Side-chain preferences of a minibinder against a bacterial JAB domain-containing protein

The surface covered by the binder on its target, a bacterial JAB domain-containing protein, comprised a helix bearing glycine, aromatic and basic residues, together with neighbouring strands and loops. The binder, 68 residues long, met this surface mainly through the first and third of its three helices.

Target sequence: MSCSSRLWRQGLTELRRRGKNRHESGAFLLGHQEGSKRRISKFIYYDDLDPHCLDTGIVVLDGSVFGKLWKICRDVDMKVIADVHTHPGIPLQSFTDRANPMIGVPGHIAIIVPDLARRIVGAEELGVYEYLGNHRWKAYLKKDVPRFFYIGMWS

Starting binder sequence: MRPLTEEERKRNNRRQYESLIAFLEEDYPDDPEAQEFVAELKQIIRDDEDDDDLLEEVHAFLNEFVSR

Predicted structure:
């Protein structure tokens, strides 16, 4: 899975802004899959789909946003590749995160950004999780993240 | 920062199915595959047969269907 450095930096800047330095924020990550390669090309921020999803301090999406999500995917001819959200601290999945995949498809990727995205972090500082179905996840942490998720100028 | 109750999660899934039905009926009214899926979603809502495996199948269908 890959994302350009420009797009990733823009995405983190938006996540920080939407979190107002005090609460979580998040986005769906759209893109294309070519064989085993998945390239992220677009962020769809949760609070653009559901203006109230951040009101409690964690991400809670209303189910009615999914019709909007899939319409966007059709209109831009992209798939949902991953999702991203911020944590106040370390980038570890909570019990709630593990129990509630945003997209419940085996192979879906959940990304967690530390410190409410207050700084631009590299791949080794992310939590990256692959959904395996049945509320099971594979974690890619630290040095394993760049081998799985490439953030680069030519990605 | 509590998990959704089972009742809250079930209501949220129903709202998701209703939004998907609306999307598929509006944007794919003459697509036989889409309308077959609409019929399945309507049956799930009518008979209250929702579960986690079904939601995963719904996501898998749509992620492939809308961006072919």
């Amino acid at each position: 899975m890959s994302c350009s450095s420009r797009l990733w930096r823009q995405g983190l800047t938006e996540l920080r802004r939407r979190g107002k330095n005090r609460h979580e924020s998040g986005a769906f990550l759209l893109g294309h899959q070519e064989g085993s390669k998945r390239r992220i090309s677009k962020f769809i921020y949760y609070d653009d789909l559901d203006p109230h999803c951040l009101d409690t301090g964690i991400v809670v999406l209303d189910g009615s946003v999914f019709g909007k999500l899939w319409k966007i995917c059709r209109d831009v001819d992209m798939k949902v590749i991953a999702d991203v959200h911020t944590h106040p601290g370390i980038p570890l999945q909570s019990f709630t995160d593990r129990a509630n995949p945003m997209i419940g498809v085996p192979g879906h990727i959940a990304i967690i950004v530390p410190d409410l995205a207050r700084r631009i972090v590299g791949a080794e500082e992310l939590g990256v999780y692959e959904y395996l179905g049945n509320h099971r996840w594979k974690a890619y942490l630290k040095k394993d993240v760049p081998r799985f998720f490439y953030i680069g100028m030519w990605s | 920062m509590r998990p959704l109750t089972e009742e809250e999660r079930k209501r949220n899934n129903r709202r998701q199915y209703e939004s998907l039905i609306a999307f598929l009926e509006e944007d794919y009214p003459d697509d036989p595959e889409a309308q077959e899926f609409v019929a399945e979603l309507k049956q799930i809502i009518r008979d209250d047969e929702d579960d986690d495996d079904l939601l995963e199948e719904v996501h898998a269908f749509l992620n492939e269907f809308v961006s072919r």

All structures and outcomes described here were computed, and no affinity was measured. Each variant was made from, and compared with, the best design up to that point, termed the parent sequence. Swaps always refer to binder residues.

1. The predicted effect on binding of swapping Asn12 to His, Leu20 to Trp, Leu62 to Met and Asn63 to Phe was strongly unfavorable. In the parent sequence, both asparagines hydrogen-bonded to the target backbone and both leucines rested against target Trp70. The variant could not be placed reliably on the target, so its contacts were unknown and no single swap could be blamed.

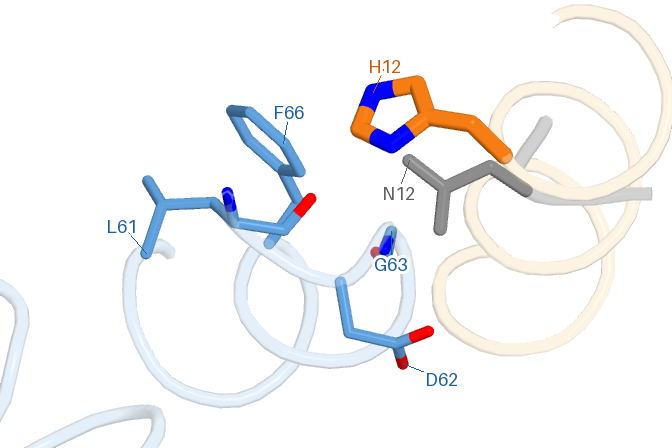
Asn12 to His beside target Leu61, Asp62, Gly63 and Phe66, with the old side chain in gray, the new one in orange and target residues in blue. Dashes in these pictures mark polar contacts in a single prediction; the text counts only contacts that most of the models share.

2. Per the model, swapping Phe23 to Ile and Ser67 to Ala probably lowered affinity sharply. Phe23 had lain against target Trp70 and Lys71, and Ser67 had hydrogen-bonded to target Lys79. Losing either the broad ring or the hydroxyl may have mattered, but no dependable complex emerged to show this.

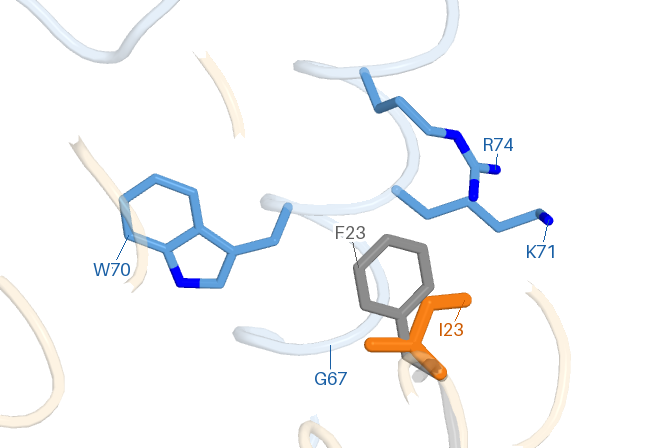
Phe23 to Ile, with target Gly67, Trp70, Lys71 and Arg74.

3. Modeling suggested that, upon swapping Gln16 to Phe and Asn63 to Glu, the binder lost much of its affinity. Phe16 kept the contacts with target Gly63 and Phe66, whereas Glu63 only grazed the surface and lacked the hydrogen bond to the backbone of target Val80. A carboxylate cannot donate hydrogen bonds as an amide does, which offered one explanation, although the swaps were not separated.

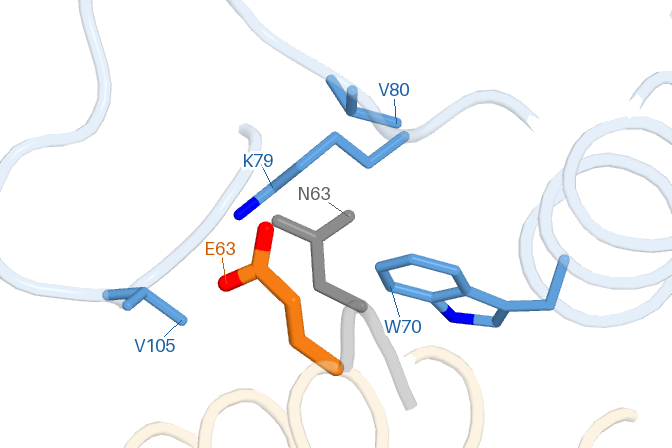
Asn63 to Glu, with target Trp70, Lys79, Val80 and Val105.

4. For Asn12 to Tyr alone, the computed effect on binding was unfavorable. The ring lay along target Leu61, Asp62, Gly63 and Phe66, but the asparagine's hydrogen bonds to the backbone of target Leu61 and Gly63 disappeared. Wider packing apparently did not compensate for a small amide matched to exposed main chain.

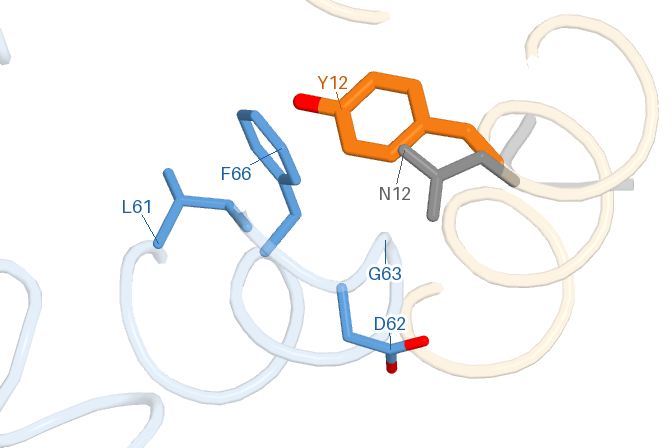
Asn12 to Tyr, with target Leu61, Asp62, Gly63 and Phe66.

5. According to the model, swapping Asn12 to Leu, Asp52 to Leu, Asn63 to Tyr and Ser67 to Met probably reduced affinity greatly. All four original residues had made hydrogen bonds across the interface, Asp52 doing so with target His135. Replacing them with more hydrophobic groups plausibly removed too much polar recognition, though the variant yielded no trustworthy binding arrangement to examine.

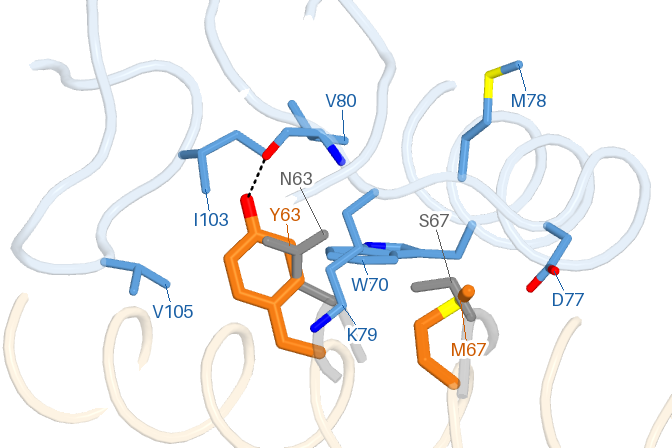
Asn63 to Tyr and Ser67 to Met, with target residues including Trp70, Met78, Lys79 and Val80.

6. Modeling indicated that, with Asn63 swapped to Gln, the binder gained affinity. Gln63 preserved the packing against target Trp70 and the hydrogen bond to the backbone of target Val80, and it now leaned on target Lys79 instead of bonding to it through the binder's main chain. The extra methylene presumably improved the fit while retaining the amide. This variant became the parent sequence.

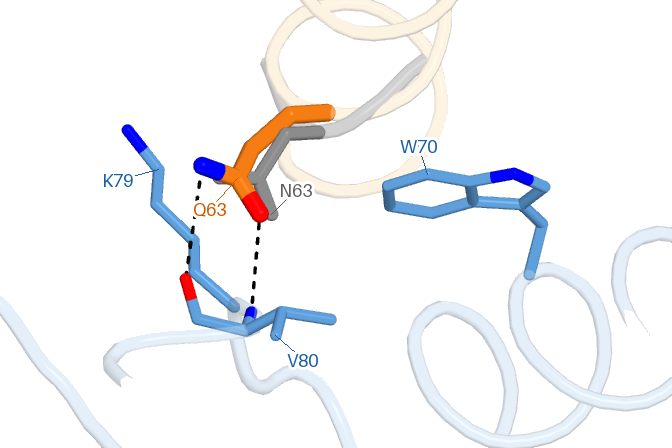
Asn63 to Gln, with target Trp70, Lys79 and Val80.

7. The swap of Phe23 to Tyr had an unfavorable predicted effect on binding. The ring still touched target Trp70 and Lys71, but binder Gln63 lost its hydrogen bond to target Val80, and binder Glu64 its salt bridge to target Lys79. The added hydroxyl may therefore have shifted how the binder's third helix was seated.

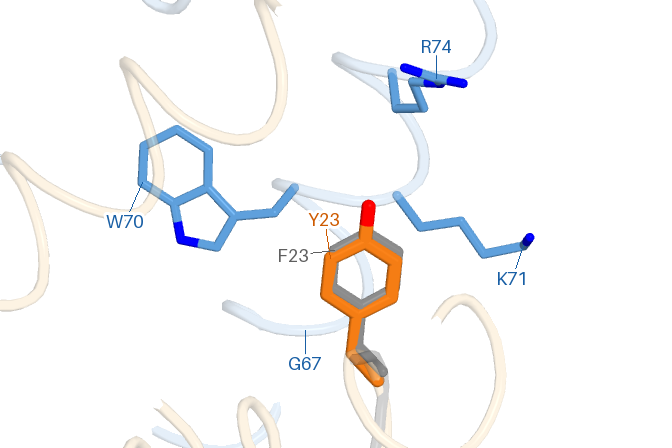
Phe23 to Tyr, with target Gly67, Trp70, Lys71 and Arg74.

8. Per the model, swapping His59 to Gln and Ser67 to Thr probably boosted affinity. His59 had touched target Ile103 and hydrogen-bonded to the backbone of target Gly104, whereas Gln59 bonded to the target backbone at both Met102 and Gly104. Thr67, like the serine, sat against target Lys79. A flexible amide seemed well suited to that loop, although its contribution was not isolated. Both swaps were carried forward.

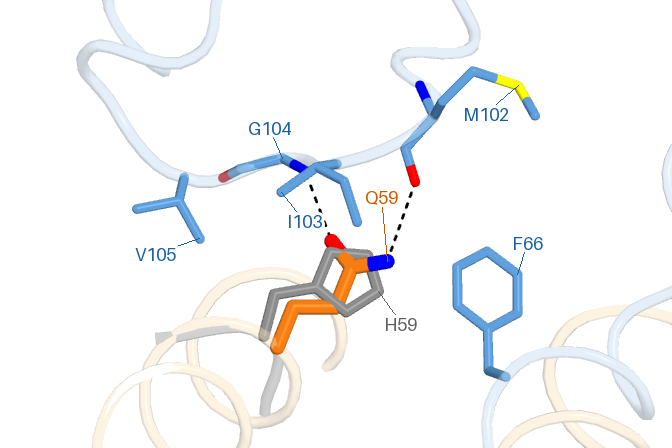
His59 to Gln, with target Phe66 and the loop from Met102 to Val105.

9. Modeling suggested that, upon swapping Gln59 to Val, the binder lost affinity. Valine made nonpolar contacts with target Trp70 and Val105 but could not supply the hydrogen bonds to target Met102 and Gly104, and binder Glu56 also parted from target Tyr131. The loop thus appeared to prefer a polar partner long enough to reach its backbone.

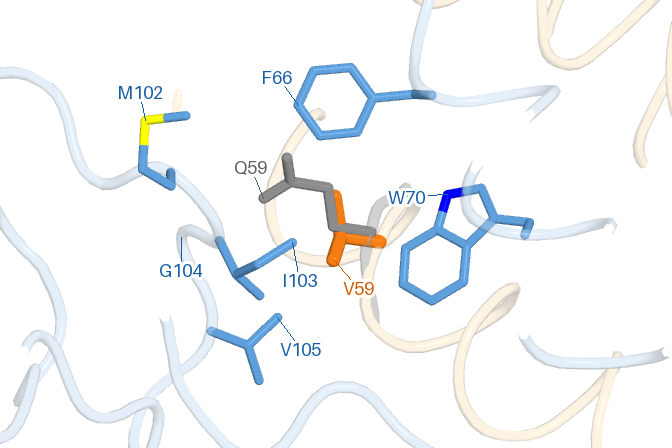
Gln59 to Val, with target Phe66, Trp70 and the loop from Met102 to Val105.

10. For Glu33 to Gln together with Glu49 to Ile, the computed effect on binding was essentially null. These positions, in the binder's second helix and a loop respectively, made no persistent contact with the target before or after, which probably explained their tolerance. The parent sequence was kept.

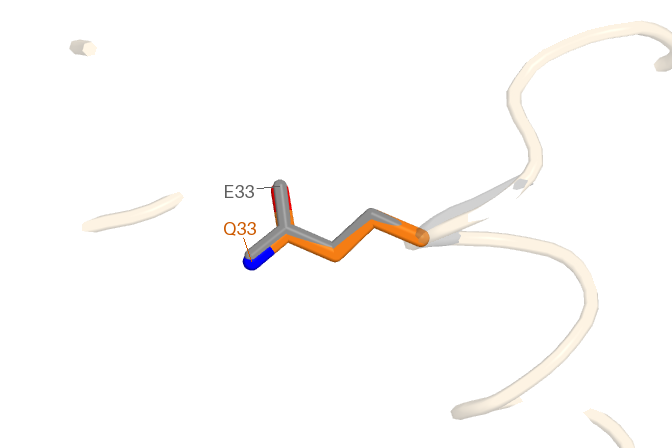
Glu33 to Gln, with no target residue near enough to be drawn.

11. According to the model, swapping Pro3 to Glu probably did not alter affinity appreciably. In the binder's N-terminal loop, proline had brushed target Thr96, while glutamate lay against target Phe95. This exchange of peripheral contacts seemed to add little, and the variant was set aside.

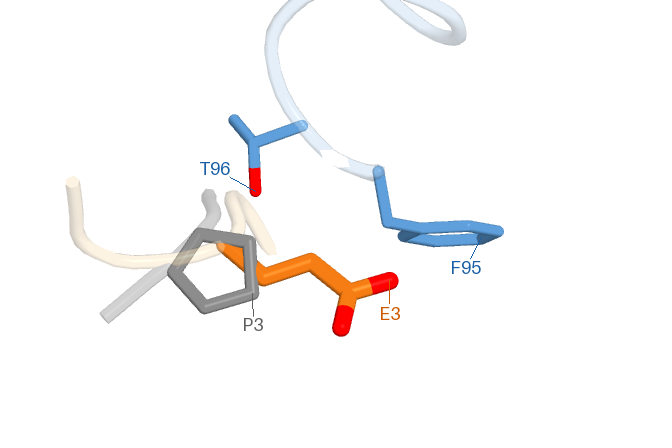
Pro3 to Glu, with target Phe95 and Thr96.

12. With Pro3 swapped to Leu and Ser19 to Tyr, the modeled binder lost a great deal of affinity. Leu3 settled against target Phe95 and Thr96. Tyr19 still touched target Ser64 but lacked the serine's hydrogen bond to the backbone of target Gly67. A large ring was probably hard to accommodate where the two helices approached closely, although neither swap was tested alone.

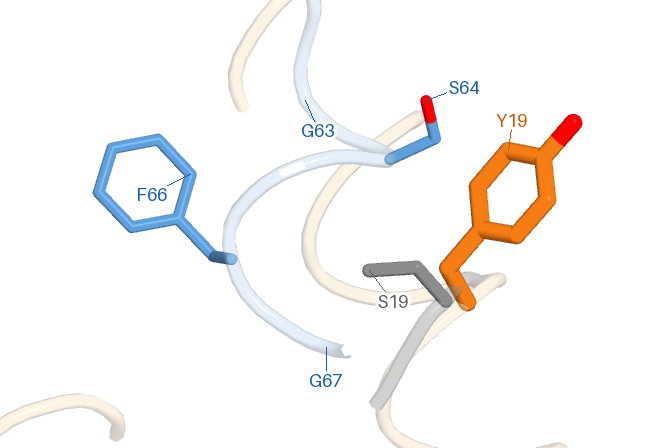
Ser19 to Tyr, with target Gly63, Ser64, Phe66 and Gly67.

13. The predicted effect of Val66 to Trp on binding was strongly unfavorable. Near the end of the binder's third helix, the indole kept the valine's contacts with target Trp70 and Arg74 and added target Cys73. Farther away, binder Asp52 lost its hydrogen bond to target His135, and binder Met1 left target Ile58, suggesting that local bulk had displaced the binder as a whole.

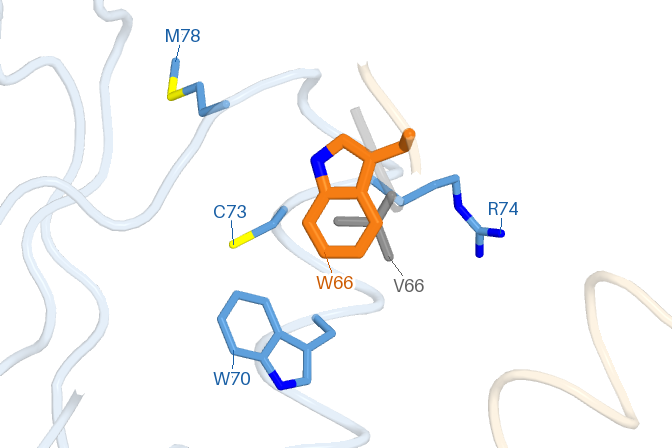
Val66 to Trp, with target Trp70, Cys73, Arg74 and Met78.

14. Per the model, swapping Pro3 to Glu and Gln16 to Arg probably lowered affinity. Glu3 scarcely reached target Thr96 and had been neutral alone, making the arginine the likelier cause. Arg16 nevertheless met target Gly63 and Phe66 as glutamine had, so the contacts did not explain the loss.

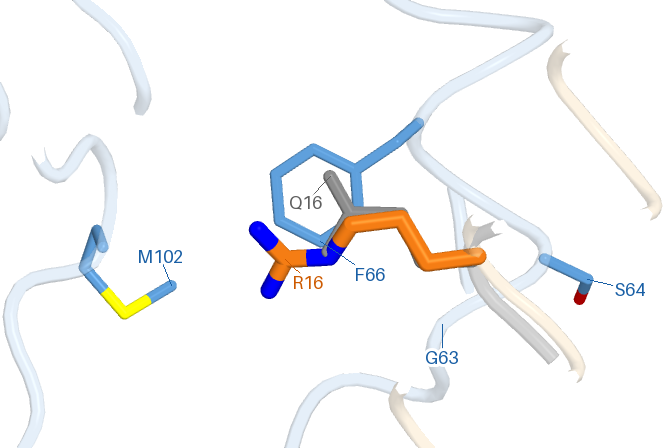
Gln16 to Arg, with target Gly63, Ser64, Phe66 and Met102.

15. Modeling suggested that, upon swapping Arg2 to Gln, the binder retained about the same affinity. A glancing contact with target Ile58 gave way to an equally faint one with target Val60. Neither side chain appeared to contribute much, and the parent sequence remained in place.

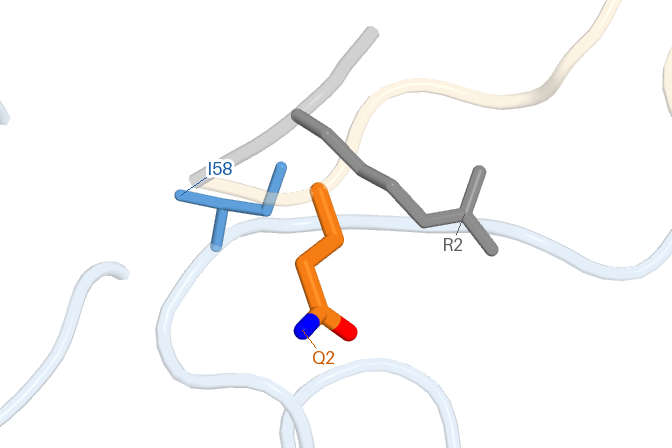
Arg2 to Gln, with target Ile58.

16. For the combination of Arg2 to Lys, Pro3 to Glu, Glu6 to Pro and Ile45 to Val, the computed effect on binding was favorable. Lys2 lay against target Ile58 and Val60 and formed a hydrogen bond, main chain to main chain, with target Val59. Binder Met1 moved from target Ile58 to target Asp97 and Met102. Glu3 only skimmed target Thr96, and Pro6 and Val45 made no lasting contact. A better-seated N-terminus was a plausible explanation, but no individual swap could be credited. All four entered the parent sequence.

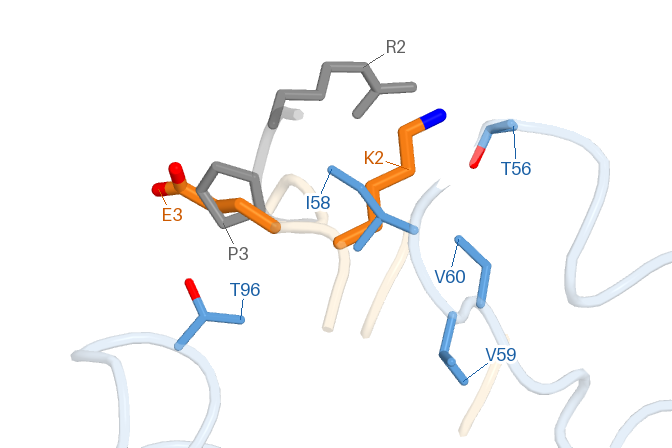
Arg2 to Lys and Pro3 to Glu, with the old binder overlaid on the new pose beside target Thr56, Ile58, Val59, Val60 and Thr96.

17. According to the model, swapping Gln59 to Met and Thr67 to Tyr probably weakened affinity severely. Met59 touched target Phe66 and Ile103 but gave up the backbone hydrogen bonds, as valine had. Tyr67 added contacts with target Asp77 and the backbone of target Gln33, while binder Glu64 and Val66 disengaged from target Lys79 and Trp70, respectively. Either the missing amide or the added bulk could have been responsible.

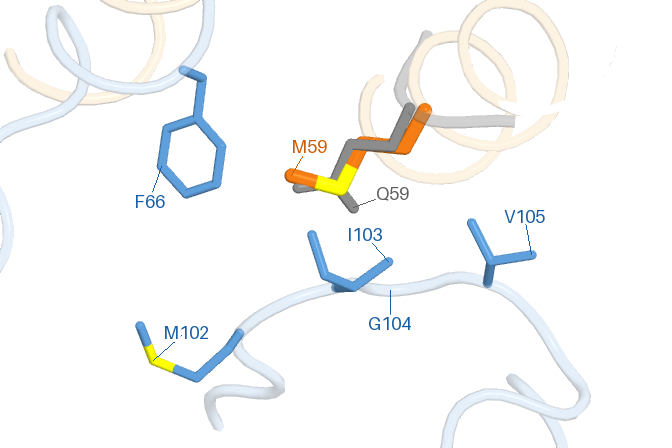
Gln59 to Met, with target Phe66 and the loop from Met102 to Val105.

18. Modeling indicated that, with Asp27 swapped to Trp, the binder roughly retained its affinity. Salt bridges to target Lys71 and Arg74 were replaced by packing against the same residues, and binder Phe23 and Tyr28 also engaged that arginine. Aromatic rings can lie favorably along basic side chains, which may have offset the lost charge pairing. The swap was not adopted.

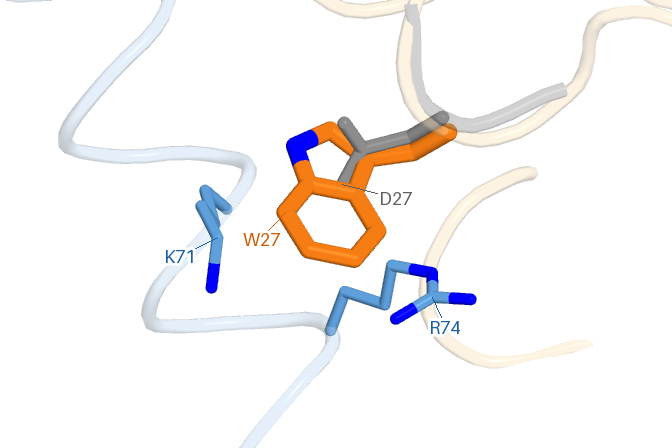
Asp27 to Trp, with target Lys71 and Arg74.

The best design overall was variant 16, which was predicted to bind far better than the starting binder. It carried Arg2 to Lys, Pro3 to Glu, Glu6 to Pro, Ile45 to Val, His59 to Gln, Asn63 to Gln and Ser67 to Thr.

Final binder sequence: MKELTPEERKRNNRRQYESLIAFLEEDYPDDPEAQEFVAELKQIVRDDEDDDDLLEEVQAFLQEFVTR

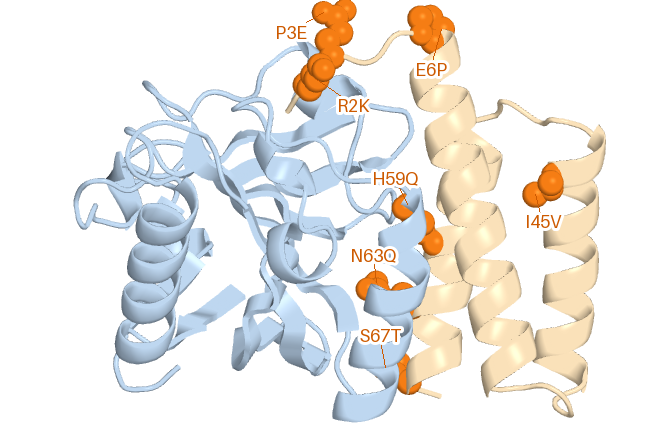
The final complex, with the target in pale blue, the binder in pale orange and the side chains that differ from the start as orange spheres.

Taken together, the predictions favored a binder that offered polar side chains of suitable length to the target's exposed backbone. These were Asn12 for target Leu61 and Gly63, Ser19 for target Gly67, Gln59 for target Met102 and Gly104, and Gln63 for target Val80. Over target Phe66 and Trp70, the favored design kept a hydrophobic patch of binder Leu20, Phe23, Leu62 and Val66, with a neutral Gln16 alongside. At the rim, binder Arg15, Asp27 and Glu64 paired with opposite charges, binder Asp52 and Glu56 bonded to target His135 and Tyr131, a compact Thr67 met target Met78 and Lys79, and the binder's N-terminus lay along the target strand at Val59.

The predictions disfavored exchanging the amides at binder positions 12 and 59 for aromatic or nonpolar groups, adding a hydroxyl to Phe23, and enlarging Val66 to tryptophan. Less certainly, because those swaps came in combinations, they disfavored aromatic rings at positions 16, 19, 63 and 67, arginine at 16 and glutamate at 63. Position 27 tolerated either an acid or an indole, but elsewhere extra packing did not raise predicted affinity when it came at the cost of a hydrogen bond to the target's backbone.